Tuning a minibinder against an endonuclease

The binder covers a mostly helical surface of its target, an endonuclease, where nonpolar side chains lie among arginines and lysines. It is a 91-residue minibinder that meets this surface mainly with its third and fourth helices.

Target sequence: MTRINCIPVQELSGPHLVAEYRELPRVFALAEKAAARGINAQPRAYTLGKGHLLFFYTRLDYLVRRHADLIEEMRRRGYKPTFTGIRREDFPAIPDDCWGSWEPTAEAQRLNRERIQERQQDAENKKATKL

Starting binder sequence: GSLSAEDRAELEAAKEELREILRRIKNPKYDLKAAFRRFRRRFAKFPILRRFARETEEYIGEEYEEYEEEGPEVLRELRETIAEQIESILN

The predicted pose of the binder on its target:
């Protein structure tokens, strides 16, 4: 499952950083297919459930920027990512109005941090009950 | 300098252990979480390596929980993500 975080990339653990870096580019092909059918019932705010990716199909410029941020953070940590960035010219069929910007809100970032903490807690709880 | 000859030898040993993990990571019977626990304990004097291993142990635990909901693709993606992280560190 493709997951797009919205907290600063510096806050991601190593595995989460690499996972998002690998998964984020998949959204562009999905957005192209969605635009061809007509984008409907798009959430108006960042959500982690139904519509998670749908929210981003008209915010592709944000995703280009985020992917560059992920690459830069990986390099800062001494990683050597092979992907150099997402190029808009590789997706000429995506309509211009899909390439919107977005600034994560405090509420979106809180939701994202809470989900990360919740997953960690659930894993710890299951570890404790497997005795 | 700030690193002794013994410290440099231990960092080379850490790279060798990461290569060994990378060789075994495709084997579904290989206990990847235990491998990173051993790595963290062995190289605990190096805070960066200790943090890397702890974060990876936590991520593995999170993804095993998601595996029960999403099926075997989660485990493949987990192993590929960790493999790419290791390869990026080694290269």
């Amino acid at each position: 499952m493709t997951r797009i975080n919205c907290i600063p990339v510096q806050e991601l653990s190593g595995p989460h950083l690499v996972a998002e870096y690998r998964e984020l580019p998949r959204v562009f092909a999905l957005a192209e297919k969605a635009a061809a059918r007509g984008i409907n019932a798009q959430p108006r705010a960042y959500t982690l459930g139904k519509g998670h990716l749908l929210f981003f199909y008209t915010r592709l410029d944000y995703l280009v920027r985020r992917h560059a941020d992920l690459i830069e953070e990986m390099r800062r940590r001494g990683y050597k990512p092979t992907f150099t960035g997402i190029r808009r010219e590789d997706f000429p069929a995506i309509p211009d109005d899909c390439w919107g910007s977005w600034e994560p809100t405090a509420e979106a970032q809180r939701l994202n941090r809470e989900r990360i903490q919740e997953r960690q807690q659930d894993a710890e709880n299951k570890k404790a009950t497997k005795l | 300098g700030s690193l002794s000859a013994e410290d440099r030898a231990e960092l080379e040993a850490a790279k060798e252990e990461l290569r060994e993990i990378l060789r075994r990571i495709k084997n579904p019977k290989y206990d990847l979480k235990a491998a990173f626990r051993r790595f963290r304990r062995r190289f605990a004097k190096f805070p960066i390596l200790r943090r890397f291993a702890r974060e990876t142990e936590e991520y593995i635990g999170e993804e095993y929980e998601e595996y029960e909901e999403e099926g075997p693709e989660v485990l493949r993606e987990l192993r590929e993500t960790i493999a790419e992280q290791i390869e990026s560190i080694l290269n």

On the target, the site takes in a helical stretch from G14 to R26, the neighboring M74, Y79 and K80, and a helical segment from R119 to K126, with M1, R3 and S13 in loops. All structures and binding effects described here are computed, and none has been measured. Each mutant is made from the best design so far and compared with it.

1. The binder's Q at position 85, in helix 4, changes to E, and predicted binding is greatly reduced. The glutamine rests against target P15, V18 and Y79 and hydrogen bonds to Y79. The mutant cannot be placed reliably on the target. Glutamate is almost the same shape, so the likely problem is the cost of burying a charge among largely nonpolar neighbors. The starting design stays.

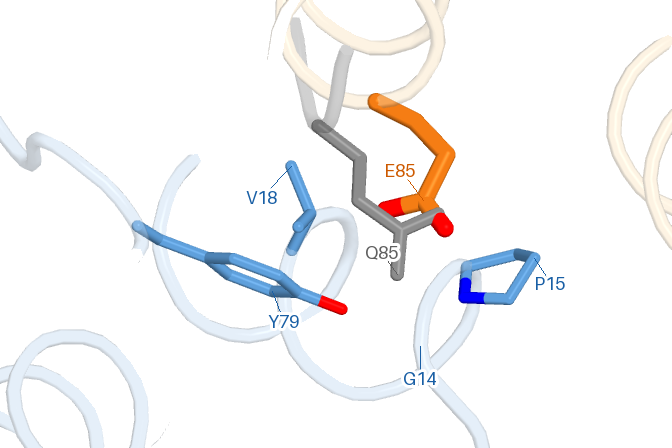
Q to E at position 85 beside target G14, P15, V18 and Y79, with the old side chain gray, the new one orange and the target's residues blue. In every panel, a dashed line is a polar contact in that particular model; the text counts only contacts that most of the models share.

2. With E to S at position 63, in helix 3, the binder is predicted to bind more tightly. The glutamate forms salt bridges with target R3 and R119, while the serine makes no lasting contact. Losing those pairs does not explain a gain, though thinning out a helix crowded with glutamates may help. This mutant becomes the best design so far.

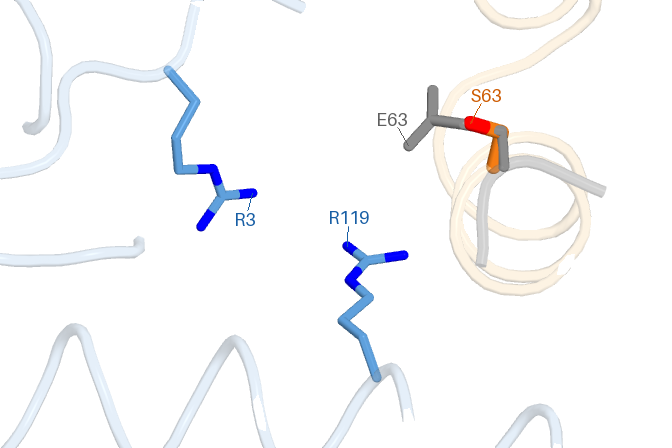
E to S at position 63, with target R3 and R119.

3. This mutant combines E to Y at position 58 with E to R at position 84. Predicted binding is sharply reduced. Binder E58 only grazes target Q120, whereas E84, in helix 4, lies against V18 and forms a salt bridge with R22. No reliable bound structure emerges for the mutant. An arginine facing target R22 would replace attraction with repulsion, but the bulky tyrosine could also contribute. Neither mutation is kept.

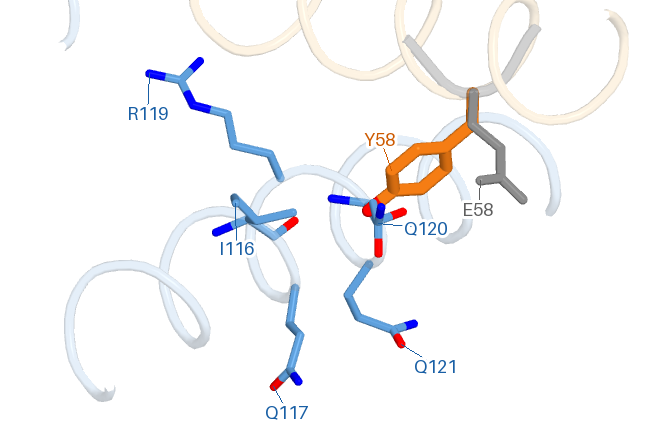
E to Y at position 58, laid onto the earlier design's pose, near target I116, Q117, R119, Q120 and Q121.

4. Changing E to L at position 77, in helix 4, is predicted to be harmful. The glutamate pairs with target R22 and R26, although it also sits near the like-charged E23. Leucine touches E23 and gives up the salt bridges, and new like-charge approaches appear between binder R76 and target R26, and between binder E80 and target E23. The arginine pairing seems to outweigh the nearby repulsion, and E77 stays.

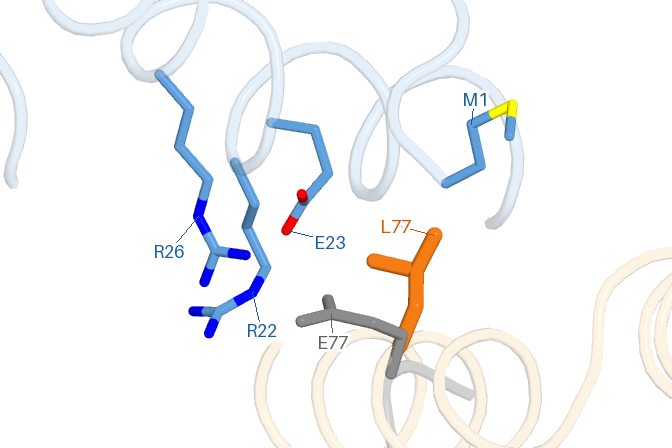
E to L at position 77, with target M1, R22, E23 and R26.

5. E to L at position 65 comes with Q to N at position 85, and the mutant is predicted to bind more weakly. In helix 3, binder E65 forms a salt bridge with target K126 but lies close to the acidic D122; leucine instead leans on D122 and A123. The shorter N85 keeps the hydrogen bond to target Y79 but no longer nestles against P15 and V18. That lost packing is a plausible cause, though the mutations are not separated. Both are dropped.

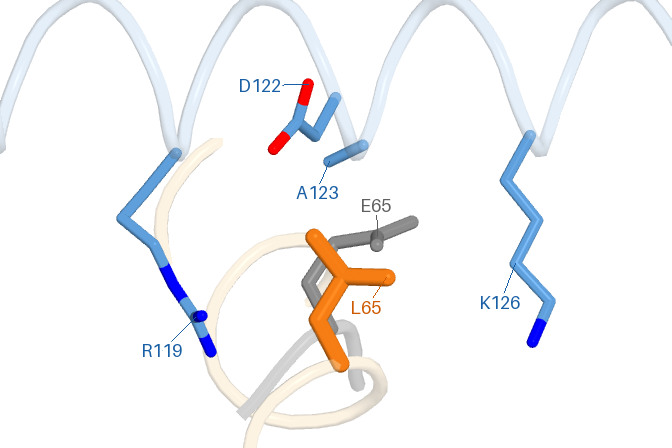
E to L at position 65, with target R119, D122, A123 and K126.

6. Pairing E to D at position 62 with E to R at position 84 greatly reduces predicted binding. Binder E62, in helix 3, hydrogen bonds to target H16 and Q120 and lies along R119. The mutant's placement is too uncertain to read contacts from. Aspartate may be too short for those bonds, but R84 also appears in mutant 3, and its charge beside target R22 could account for both results. The pair is set aside.

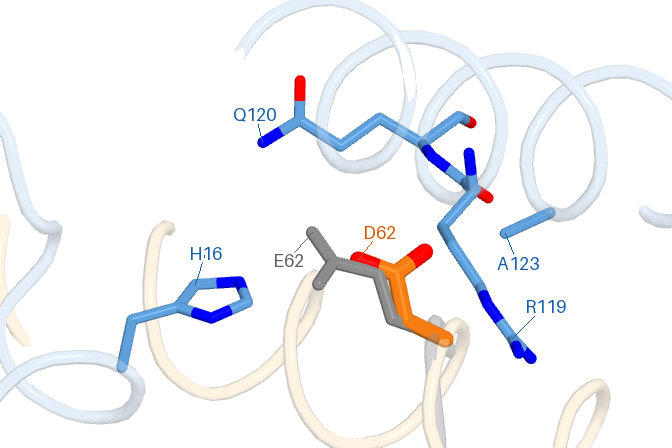
E to D at position 62, laid onto the earlier design's pose, near target H16, R119, Q120 and A123.

7. Next come E to D at position 84 and S to D at position 88, both in helix 4. Together they are predicted to be very harmful. Binder S88 touches target Y79 and hydrogen bonds to the backbone of K80, while E84 reaches V18 and R22. The mutant has no dependable binding arrangement. D84 keeps its charge but may lack the reach, and D88 would bring a charge up against an aromatic ring. Either could be responsible, and neither is retained.

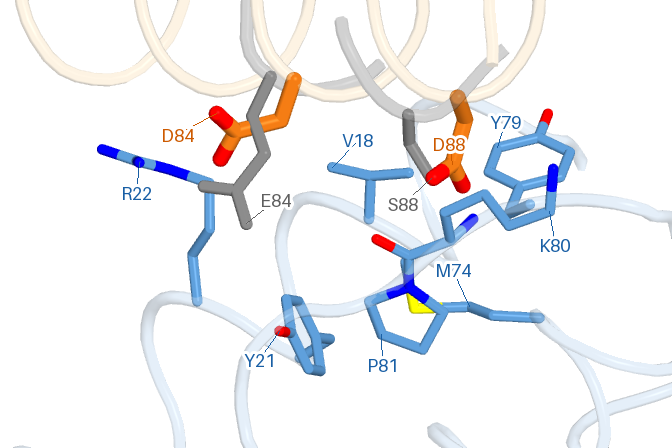
E to D at position 84 and S to D at position 88, laid onto the earlier design's pose, with target V18, Y21, R22, M74, Y79, K80 and P81.

8. After E to G at position 55, in helix 3, predicted binding is much weaker. The glutamate sits against target S13 and hydrogen bonds to the backbone of G14. With glycine, it is no longer clear where the binder sits. The mutation removes the side chain behind those contacts and may also loosen the helix, since glycine makes a backbone more flexible. E55 remains.

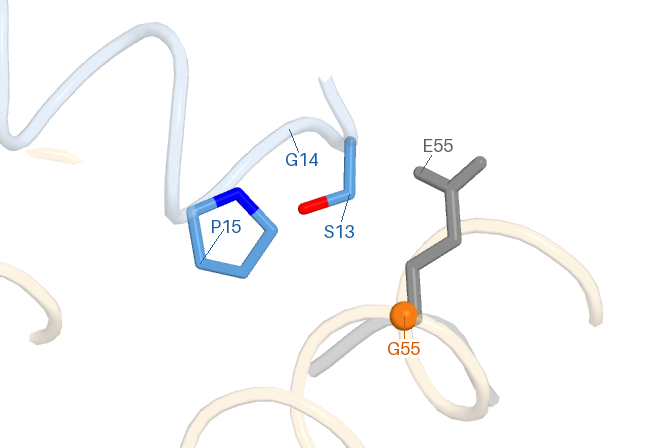
E to G at position 55, with target S13, G14 and P15.

9. With E to V at position 65 and E to G at position 66, predicted binding is essentially unchanged. Valine gives up the salt bridge to target K126, removes the like charge beside D122, and touches R119, D122, A123 and K126. Binder position 66 only brushes the target before and after, while binder E70 gains salt bridges to target R3 and R119. Gains and losses may cancel, and the best design so far stays the same.

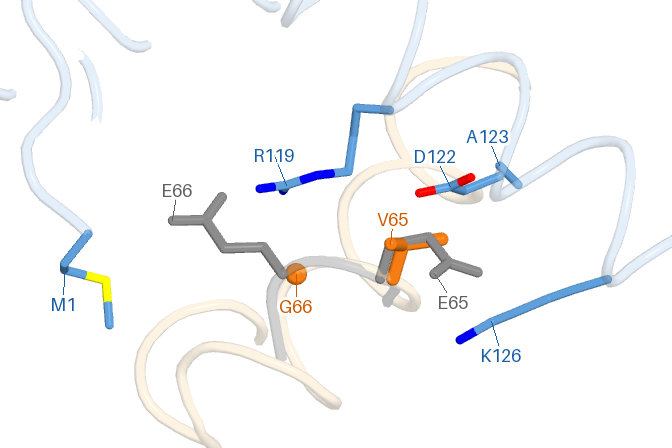
E to V at position 65 and E to G at position 66, with target M1, R119, D122, A123 and K126.

10. The mutations E to A at position 66 and E to F at position 69, both in helix 3, reduce predicted binding substantially. Alanine, like the glutamate before it, makes only glancing contact. Binder E69 has a salt bridge to target R119, and phenylalanine finds no steady partner in its place. Since E63 is already gone, this may strip too much negative charge from around R119, although position 69 is not tested alone. Both mutations are discarded.

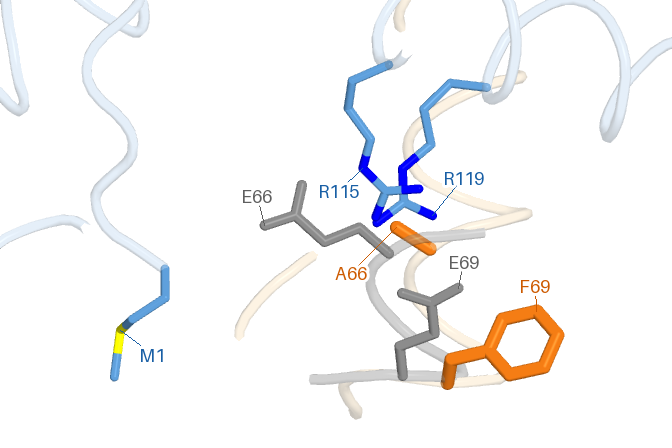
E to A at position 66 and E to F at position 69, with target M1, R115 and R119.

11. A mutant carrying Y to L at position 59 and E to H at position 65 is predicted to bind far more weakly. Binder Y59, in helix 3, spreads across target P15, H16 and A19, and E65 pairs with K126. The mutant yields no trustworthy complex. Leucine may be unable to replace the broad ring, and histidine gives up the negative charge, but their shares of the loss are unknown. Neither is carried forward.

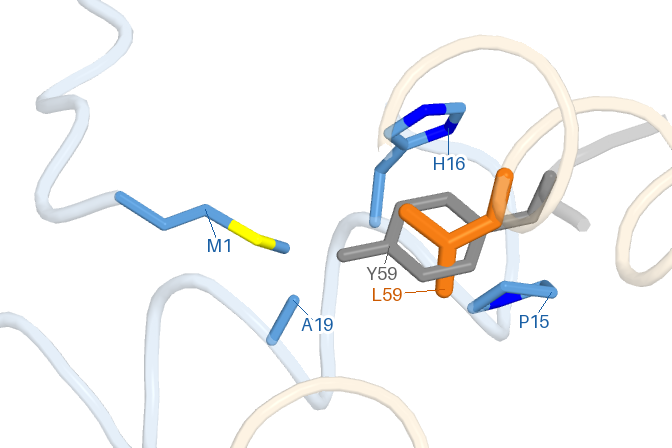
Y to L at position 59, with target M1, P15, H16 and A19.

12. Changing S to L at position 88 improves predicted binding. The hydrogen bonds from this binder position to the backbone of target K80 disappear, but leucine keeps the contact with Y79 and extends to V18. Covering these nonpolar side chains appears to be worth more than polar bonds near the end of the helix. This is now the best design so far.

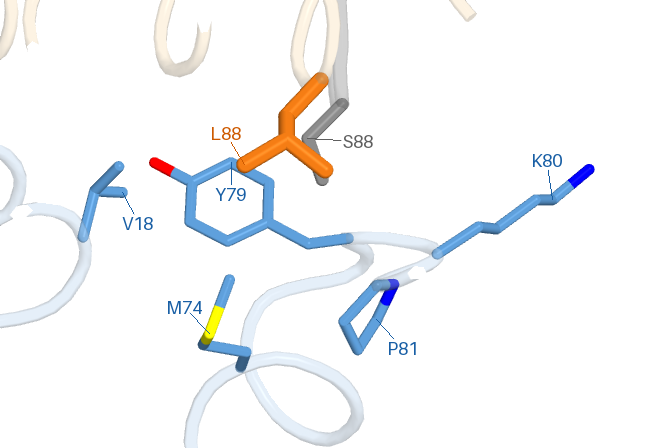
S to L at position 88, with target V18, M74, Y79, K80 and P81.

13. E to F at position 66, together with E to D at position 77, is predicted to be strongly harmful. In the best design so far, binder E66 forms a salt bridge with target R119, and E77 pairs with R22 and R26. The mutant's position on the target is uncertain. Phenylalanine may be too bulky, or aspartate too short to serve the arginines. Both are left behind.

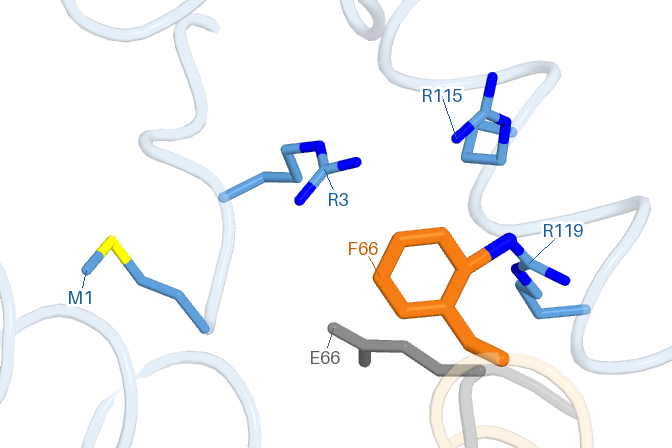
E to F at position 66, with target M1, R3, R115 and R119.

14. Two leucines enter, through E to L at position 66 and Q to L at position 85, and predicted binding is improved. Binder L66 loses the salt bridge to target R119 and only skims R3 and R119. Q85 had come to touch just target P15 and V18, whereas L85 fits against G14, P15, V18 and Y79. This fuller nonpolar fit is the likelier source of the gain, though neither mutation is tested alone. Both join the best design so far.

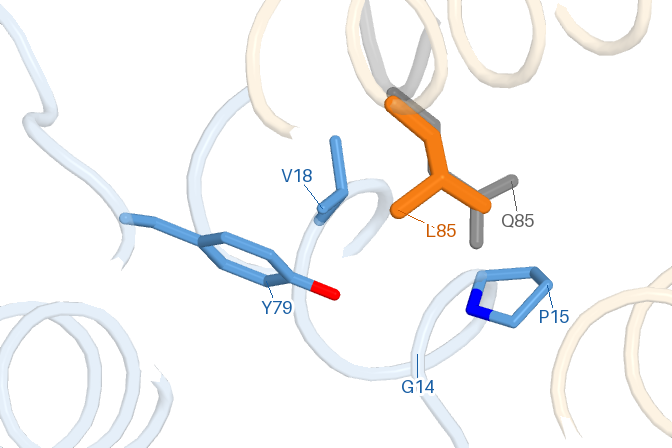
Q to L at position 85, with target G14, P15, V18 and Y79.

15. With T to I at position 81, in helix 4, the binder is predicted to bind more weakly. Threonine touches target V18 and A19, but isoleucine retains only A19. The larger side chain seems to fit this spot less well, so extra hydrophobicity is no benefit in itself. T81 is kept.

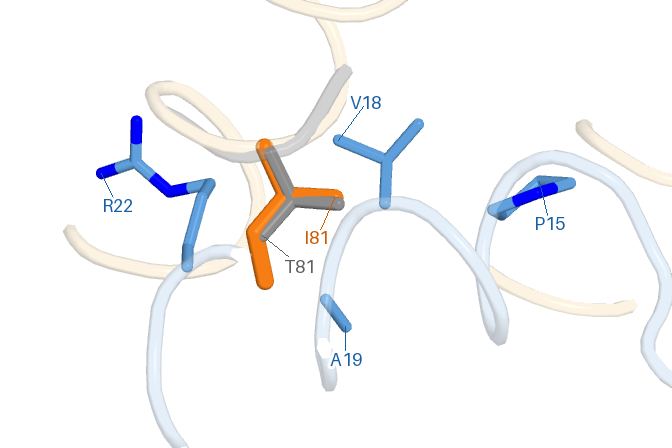
T to I at position 81, with target P15, V18, A19 and R22.

16. The combination of A to P at position 44 and E to V at position 65 is predicted to be helpful. Binder position 44 lies in a loop and has no lasting target contact in either form. Valine stays against target D122 and A123, giving up the K126 salt bridge but ending the repulsion with D122. That relief may help, or proline may stiffen the loop. V65 brought no net gain alongside G66 in mutant 9, so the credit remains open. Both mutations are carried forward.

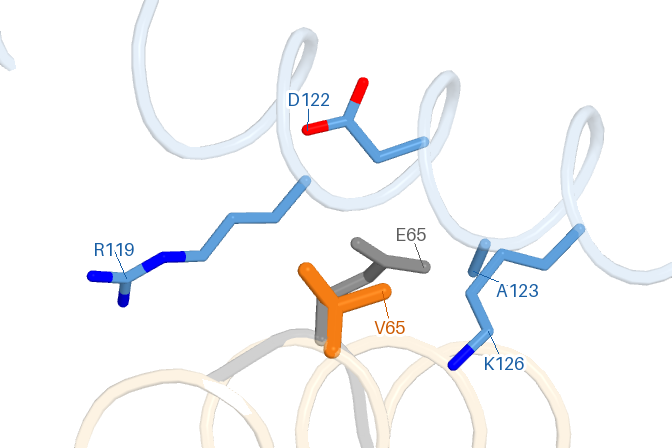
E to V at position 65, with target R119, D122, A123 and K126.

17. Changing L to S at position 88 reduces predicted binding. Leucine by now contacts target V18, M74 and Y79. Serine holds on to Y79 and restores a backbone hydrogen bond with K80, but leaves V18 and M74. This reverses the mutation in mutant 12 and supports the same inference, that nonpolar bulk suits this patch. L88 stays.

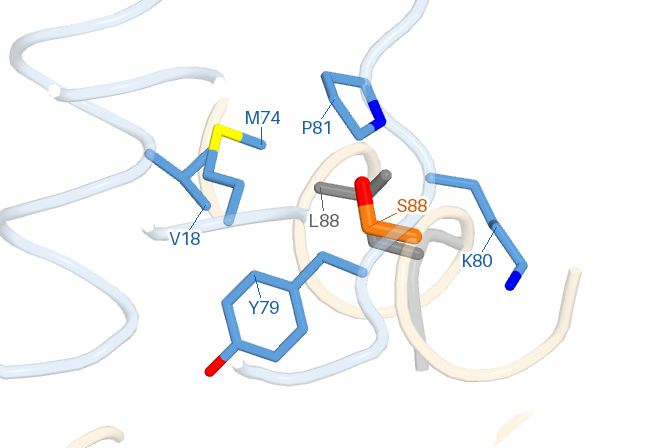
L to S at position 88, with target V18, M74, Y79, K80 and P81.

18. E to R at position 62 leaves predicted binding greatly reduced. Arginine still lies against target R119 and Q120, but the hydrogen bonds to H16 and Q120 are gone, and a positive charge now neighbors R119. Farther away, binder E77 loses its salt bridges to target R22 and R26, and binder L85 leaves G14, suggesting that the whole binder shifts. E62 is retained.

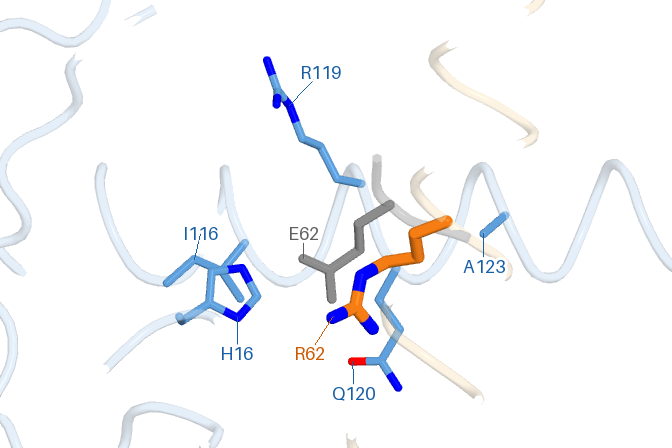
E to R at position 62, with target H16, I116, R119, Q120 and A123.

The best design overall is mutant 16. It carries A to P at position 44, E to S at 63, E to V at 65, E to L at 66, Q to L at 85 and S to L at 88. Its interface is modelled with confidence, and it is predicted to bind far more tightly than the starting design.

Final binder sequence: GSLSAEDRAELEAAKEELREILRRIKNPKYDLKAAFRRFRRRFPKFPILRRFARETEEYIGESYVLYEEEGPEVLRELRETIAELIELILN

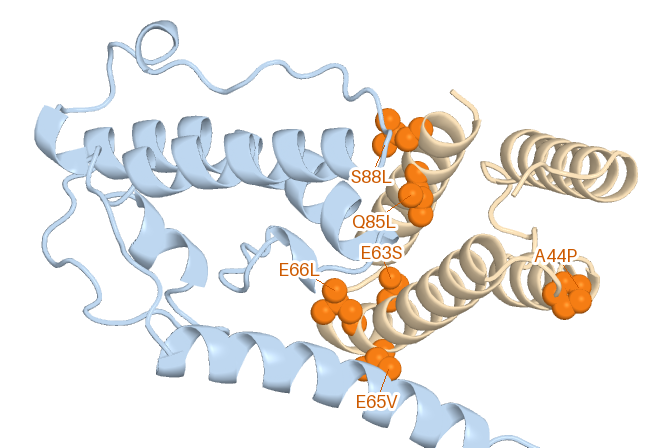
The final complex, with the target pale blue, the binder pale orange and the side chains that differ from the start as orange spheres.

For this target, the predictions favor a nonpolar center flanked by well-placed glutamates. On binder helix 4, leucines at 85 and 88 cover the target patch formed by P15, V18, M74 and Y79, with the clearest evidence for 88. The compact T81 suits target V18 and A19. Binder E77, E80 and E84 pair with target R22, and E77 also reaches R26.

On binder helix 3, the predictions favor E55 at the target's G14 backbone and E62 bonded to target H16 and Q120. The ring of binder Y59 covers target P15 and H16, and V65 sits against target D122 and A123, though neither position is tested alone. Binder E68 supplies the salt bridge to target K126, while positions 63 and 66 can do without their charge.

The changes to avoid, by these predictions, are a negative charge at binder position 85, arginine at 62, glycine at 55, leucine at 77, isoleucine at 81 and serine at 88. Replacing Y59, E69 or E84, or shortening interface glutamates to aspartate, also looks risky, although that evidence comes only from paired mutations.